User: The target is a nitrogen regulatory protein from Alphaproteobacteria.

Target sequence: MPDLADLIRADAVVFRIKAQTKNEVLLAMAETAVAAYGVDLSATLESTLERERLGSTGVGEGVAIPHARLKGLKAPAAVLALLDPPIDFEGPDGRPADIVVLLLSPEDAGADHLKALARVSRLLRRQDVRDGLRAARSAAAMHAFTTQSSASEAA

Starting nanobody, numbered sequentially: QVQLQESGGGLVQPGGSLRLSCAASGFTLEDYGMSWVRQAPGEGREWVSSIVEILDLIYYADSVKGRFTIARDNVKNTLYLLMDSLKSDDTAVYYCAKSNDLVRNTKLIDYWGQGTQVTVSS

This is the structural model for those sequences.
Amino acid sequence: MPDLADLIRADAVVFRIKAQTKNEVLLAMAETAVAAYGVDLSATLESTLERERLGSTGVGEGVAIPHARLKGLKAPAAVLALLDPPIDFEGPDGRPADIVVLLLSPEDAGADHLKALARVSRLLRRQDVRDGLRAARSAAAMHAFTTQSSASEAA
Amino acid sequence: QVQLQESGGGLVQPGGSLRLSCAASGFTLEDYGMSWVRQAPGEGREWVSSIVEILDLIYYADSVKGRFTIARDNVKNTLYLLMDSLKSDDTAVYYCAKSNDLVRNTKLIDYWGQGTQVTVSS
């Protein structure tokens, strides 16, 4: 069972962003990506907003996966956030998003970009994962739901 | 080399059905976002439907929802559009399209096919 340990660092998790707009959410997540991965703030935010304007990235069940391609990035990297309140990312079921993953991919990723999106989507399709994230009380608790070990799975 | 070859268009009466095919070569169809897009005479291109199989996502434009079905045959590397209950305003050139992204419009399409004409007329 793939997990997201190589995509989402423990310090790339944001507990309960209080933003009122999509742009504010994406700014907070881009700032976190700078701190966690050393990416450029302007490039990250501008590329993410530019991609989002071409078609919003809600995938249903309160989940959105905004994403961008970045020059200089060597491997996909992601930021996980819980939102309070939920923000509209135009999900196909009409539900506003409260679980958001910002996925950053190398500029030349090609099909690897969709593969990284699929890894994120596959995890977040699990109701137990979404429920666990929504009930979490810290970023560390949130991060635990992005990794799995049969010997150490949290109760 | 990426190639997309549409077929199966033609003249059909209102209420009729057609199946469009798009044979893909140069890539494995199931690894990408695949779409149908149409262009009516004198109109811009209108996104119709997409399948992003690796994400288990299928989308339809509201204008075709319930009437059209996107499908694929991974053995033949072929995309299909099954069109039922056709109306005169479905008359258009229908294009098969490929993308490396989540696709629900025409803005993120990387490669376009040649198109096949569908005409719905008495």

Expert: Every structure and binding effect discussed here is computed, not measured.

User: Rate p.Ile54Leu + p.Leu55Gln + p.Arg104Ser as positive, negative, or null for affinity.

Expert: Strongly negative, by prediction. In the parent, CDR2 residues Ile54 and Leu55 cover a target helix at Leu114, Lys115, Leu117 and Ala118, while Arg104 in CDR3 hydrogen-bonds to the target backbone at Ser56 and Glu90. The mutant cannot be placed reliably. Polar glutamine may suit that helix poorly, and serine lacks arginine's reach.

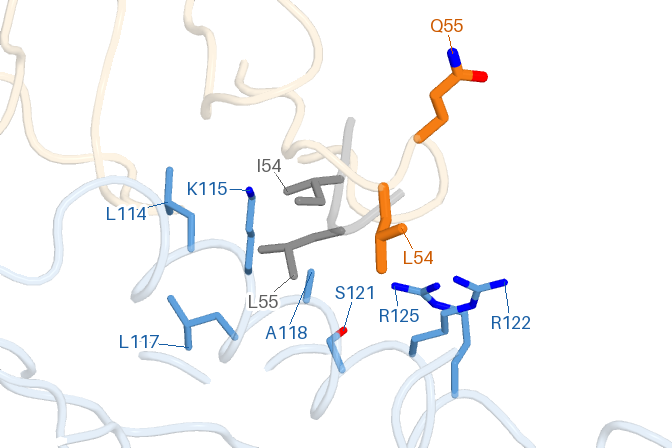
Substitutions p.Ile54Leu + p.Leu55Gln near target Leu114, Leu117 and Ala118, with old side chains gray, new ones orange and target residues blue. Here and below, any dashes link polar atoms that lie close in one sampled model; only those that persist from model to model count as bonds in the text.

User: Assume p.Tyr32Trp + p.Asp56Gln + p.Asp101Leu is introduced. Is binding predicted to drop?

Expert: Yes, predicted to drop sharply. The parent's Tyr32 rests on target Ala111, its Asp56 forms a salt bridge with target Arg125, and its Asp101 pairs with target Arg51 and hydrogen-bonds to His67. No dependable pose emerges, plausibly because both acids are gone.

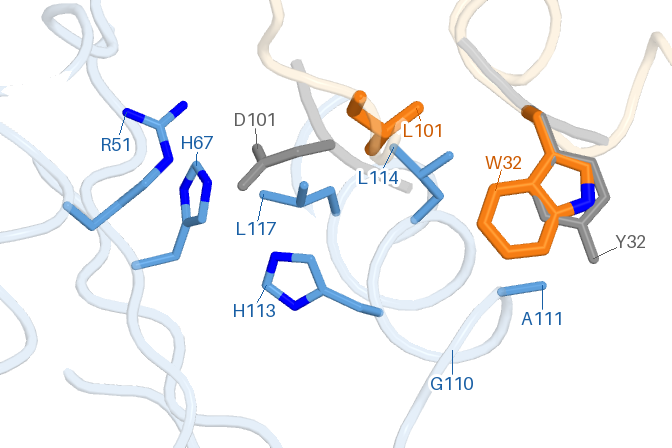
Substitutions p.Asp101Leu + p.Tyr32Trp, overlaid on the parent's pose near target Arg51, His67 and Ala111.

User: p.Asp56Glu + p.Leu57Phe + p.Asn100Asp: keep or toss, binding-wise?

Expert: Either. Predicted binding is about level, so the parent stays. Binder Glu56 preserves the salt bridge to target Arg125, and Phe57 loses leucine's faint touch on target Val59. Binder Asp100 gains a salt bridge to target Arg69, without any net benefit to the mutant.

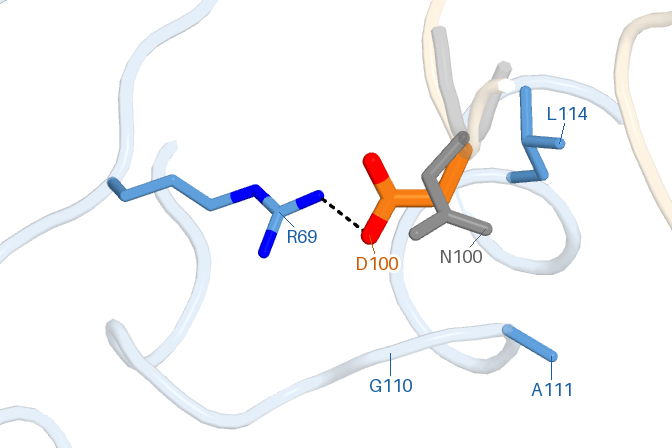
Substitution p.Asn100Asp near target Arg69, Gly110 and Ala111.

User: Following p.Ile54Glu + p.Asp56Glu + p.Leu102Phe, how does the binder compare with the parent?

Expert: It is predicted to bind better and becomes the parent. Where binder Leu102 meets only target Thr57, Phe102 also reaches His67 and Leu117, and its backbone hydrogen-bonds to target Arg51. Binder Glu56 pairs with target Arg122 as well as Arg125. These gains may outweigh the helix packing lost at binder positions 54 and 55, though no substitution is tested alone.

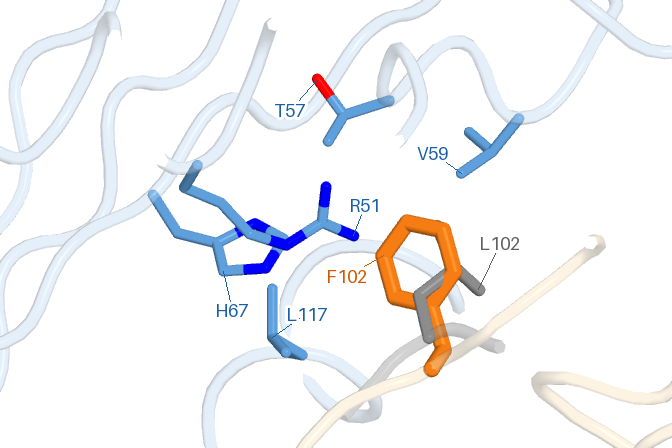
Substitution p.Leu102Phe among target Arg51, Thr57, His67 and Leu117.

User: Does the p.Asp31Leu + p.Glu56Asp mutant bind more tightly than the parent?

Expert: No, less tightly in the prediction. Binder position 31 trades packing on target Ala111 for glancing contact with Leu114 and Lys115. Binder Asp56 loses the salt bridges to target Arg122 and Arg125. Its shorter reach may matter in this parent, although aspartate does reach Arg125 in the starting design.

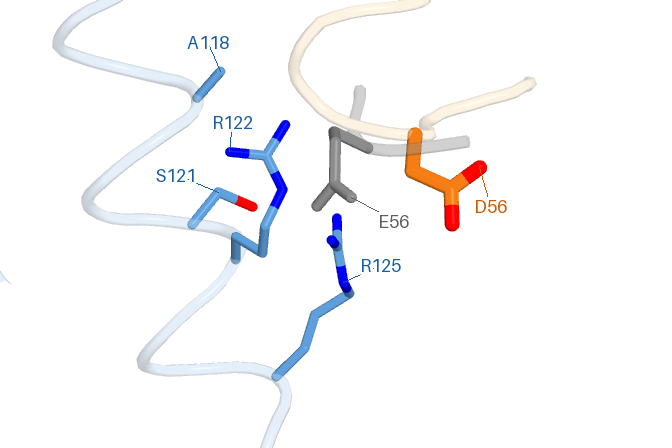
Substitution p.Glu56Asp near target Arg122 and Arg125.

User: Rate p.Val52Thr + p.Val103Pro + p.Thr106Glu as positive, negative, or null.

Expert: Positive, by prediction, so this is the new parent. Binder Thr52 sits against target Leu114 just as valine does, and CDR3 positions 103 and 106 make no lasting contact before or after. Elsewhere, binder Leu55 gains packing on target Ala118 and Ser121, while Glu56 loses its packing on target Arg122. The contacts don't clearly explain the gain; proline might stiffen the loop.

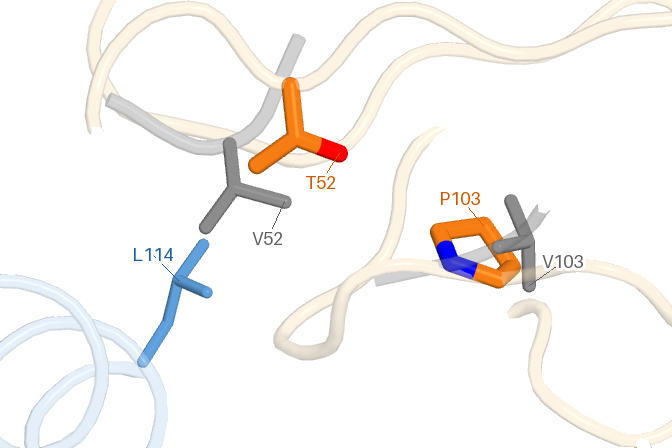
Substitutions p.Val52Thr + p.Val103Pro, shown with target Leu114.

User: Assume p.Glu56Gly + p.Asn105Ser is introduced. Is binding predicted to drop?

Expert: Yes, predicted to drop. Binder Ser105 keeps asparagine's contact with target Leu54, but Gly56 has no side chain to pair with target Arg125. That missing salt bridge is the likelier cause.

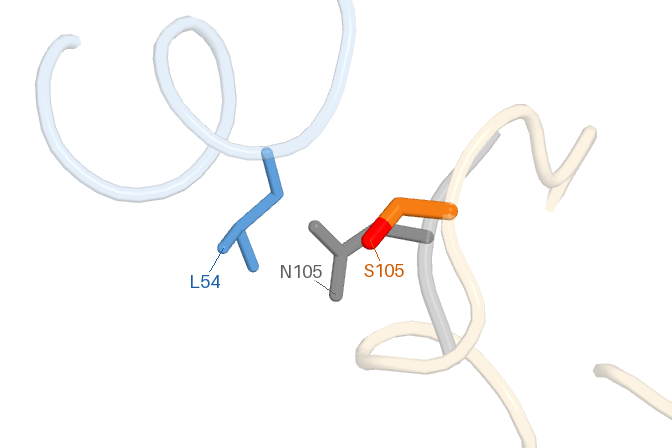
Substitution p.Asn105Ser beside target Leu54.

User: p.Glu56Gln + p.Asp101His + p.Arg104Ala: keep or toss?

Expert: Toss; predicted binding worsens greatly, and the mutant's placement is uncertain. It gives up the acids that pair with target Arg125 and Arg51, plus the arginine that lies on target Gly55 and bonds to the Glu90 backbone. Losing these polar anchors together is probably too costly.

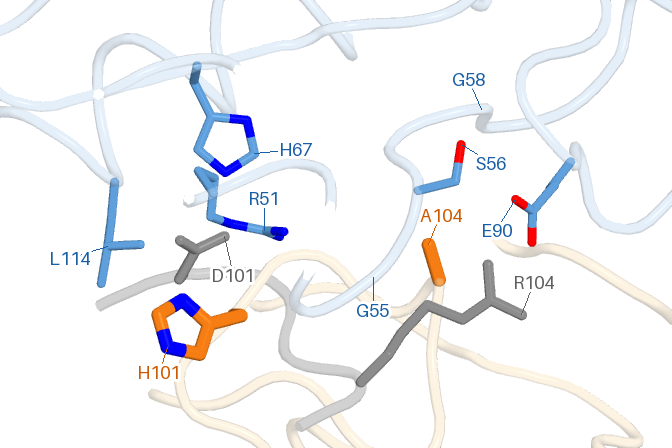
Substitutions p.Asp101His + p.Arg104Ala near target Arg51, His67 and Glu90.

User: Following p.Ser99Val + p.Asn100Thr + p.Phe102His, how does the binder compare with the parent?

Expert: It is predicted to bind far worse, and in a different pose. Binder Val99 and Thr100 make no stable contact, whereas the parent's Asn100 lies against target Gly110 and Ala111. Binder His102 meets target Leu54, leaving phenylalanine's site among Thr57, Val59, His67 and Leu117. A smaller, more polar ring may fill that site poorly.

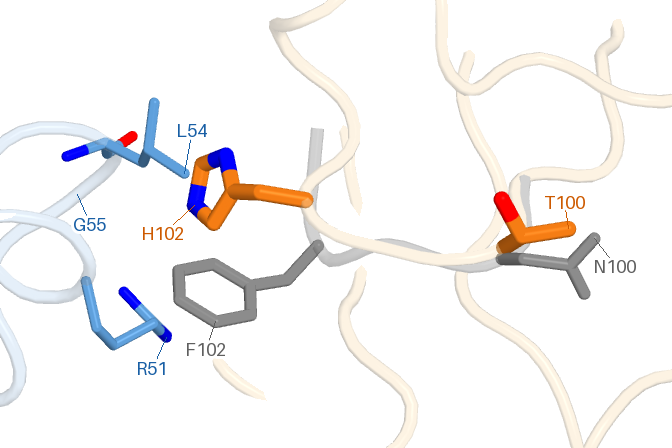
Substitutions p.Phe102His + p.Asn100Thr near target Arg51, Leu54 and Gly55, with the parent overlaid on the mutant's pose.

User: Does the p.Tyr32Gly + p.Ile109Val mutant bind more tightly than the parent?

Expert: Yes, more tightly as modelled, and it becomes the parent. In CDR1, Gly32 gives up tyrosine's packing on target Ala111 and only grazes Leu114. Binder position 109 has no persistent contact either way, while binder Glu54 gains packing on target Ala118. Removing the bulky ring may let CDR2 settle against the helix, but the two substitutions aren't separated.

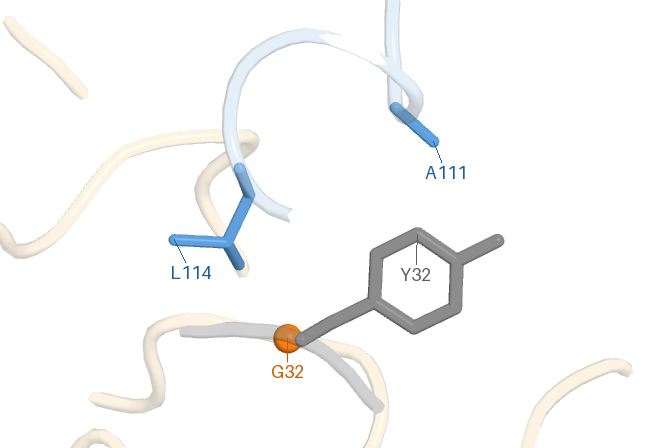
Substitution p.Tyr32Gly near target Ala111 and Leu114.

User: Rate p.Asp31Leu + p.Glu54Asp + p.Tyr59Arg as positive, negative, or null.

Expert: Strongly negative, by prediction. Binder Leu31 gains packing on target Leu114 and Ala118, and Arg59 adds a hydrogen bond to the target's Glu90 backbone. However, binder Asp54 loses its backbone bond to target Arg125, and binder Thr52 and Leu55 lose their hold on target Leu114, Leu117 and Ala118. The new contacts apparently cannot replace CDR2's fit along the helix.

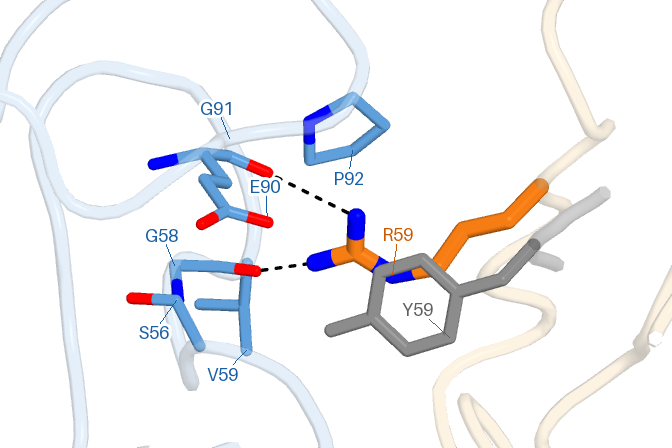
Substitution p.Tyr59Arg near target Gly58, Glu90 and Pro92.

User: Assume p.Leu55Phe + p.Phe102Val + p.Leu108Pro is introduced. Is binding predicted to drop?

Expert: Yes, predicted to drop steeply, with no trustworthy pose. All three change nonpolar contacts. Binder Phe55 may crowd the target helix, Val102 probably underfills the aromatic site, and Pro108 may bend CDR3 where leucine lies against target Arg51 and Leu54.

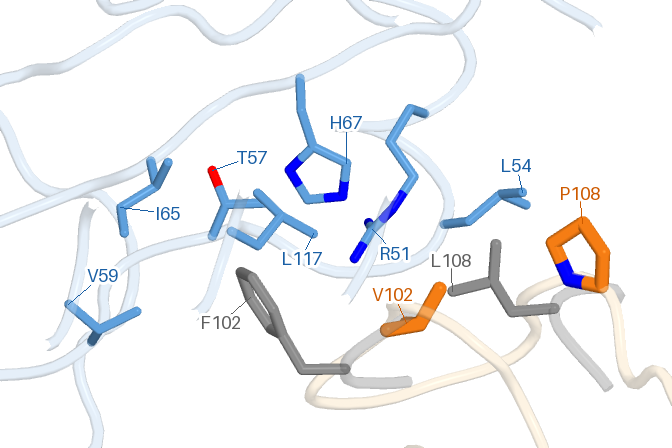
Substitutions p.Phe102Val + p.Leu108Pro, overlaid on the parent's pose near target Leu54, His67 and Leu117.

User: p.Asp101Met + p.Phe102Tyr: keep or toss?

Expert: Toss; computed binding is far worse, and the pose is unresolved. Methionine cannot reproduce binder Asp101's salt bridge to target Arg51, and tyrosine would bring a hydroxyl toward nonpolar target Val59 and Leu117. Either could be responsible.

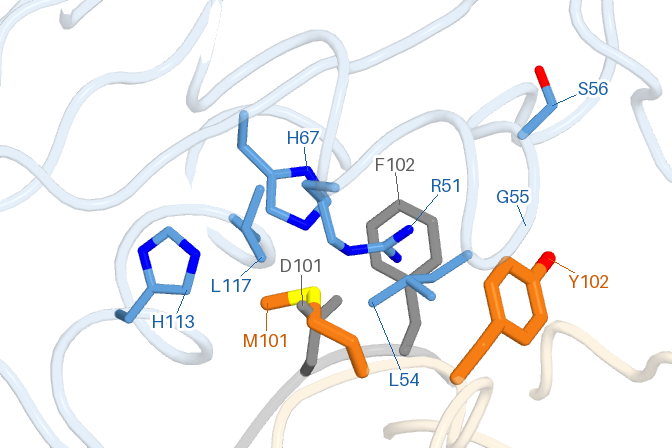
Substitutions p.Asp101Met + p.Phe102Tyr, overlaid on the parent's pose near target Arg51, His67 and Leu117.

User: Following p.Asn100Pro + p.Asn105Asp + p.Leu108Phe, how does the binder compare with the parent?

Expert: It is expected to bind much worse, and finds no convincing pose. The parent's Asn100 touches target Gly110 and Ala111, while its Asn105 and Leu108 both meet target Leu54. Proline may distort CDR3, and extra charge and bulk may fit poorly around that leucine.

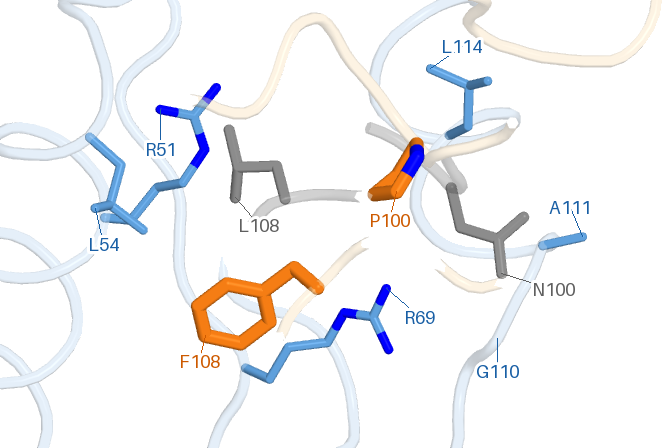
Substitutions p.Asn100Pro + p.Leu108Phe, overlaid on the parent's pose near target Leu54, Gly110 and Ala111.

User: Does the p.Ile58Tyr + p.Asp101Gln mutant bind more tightly than the parent?

Expert: No, far less tightly in the prediction, with no reliable placement. The parent's Ile58 only brushes target Pro92, whereas its Asp101 engages target Arg51 and His67. Glutamine can hydrogen-bond but is neutral, which suggests the charge matters, though the tyrosine may contribute.

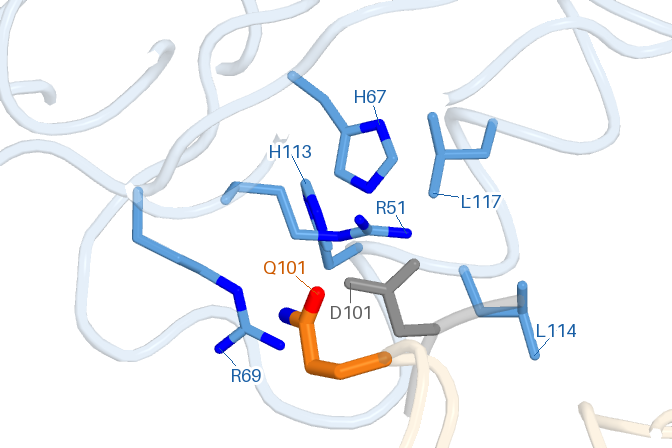
Substitution p.Asp101Gln, overlaid on the parent's pose near target Arg51 and His67.

User: Which design is best overall, and what does this target want?

Expert: The best carries p.Tyr32Gly + p.Val52Thr + p.Ile54Glu + p.Asp56Glu + p.Leu102Phe + p.Val103Pro + p.Thr106Glu + p.Ile109Val. It is predicted to bind far better than the starting nanobody, with a confidently modelled interface.

Its sequence: QVQLQESGGGLVQPGGSLRLSCAASGFTLEDGGMSWVRQAPGEGREWVSSITEELELIYYADSVKGRFTIARDNVKNTLYLLMDSLKSDDTAVYYCAKSNDFPRNEKLVDYWGQGTQVTVSS

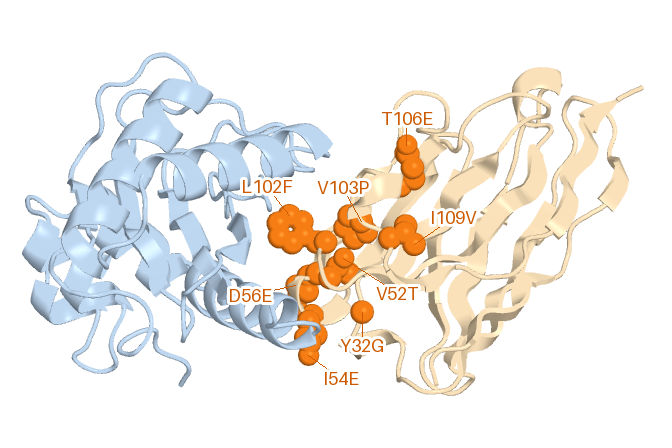
The whole final complex, with the target pale blue, the binder pale orange and side chains that differ from the start as orange spheres.

In the binder's CDR3, the predictions favor aspartate at 101 for target Arg51 and His67, and phenylalanine at 102 for target Thr57, Val59, His67 and Leu117. Around them, binder Arg104 bonds to the target backbone, and Asn105, Lys107 and Leu108 gather on target Leu54.

In CDR2, they favor Thr52, Glu54 and nonpolar Leu55 along the target helix, glutamate at 56 for target Arg125, and Tyr59 against target Pro92. Binder position 32 needs no large side chain.

They disfavor removing the acid at binder position 56 or 101, replacing Phe102 with something smaller or more polar, and adding contacts at the expense of helix packing. Because every mutant combines substitutions, each of these preferences remains an inference.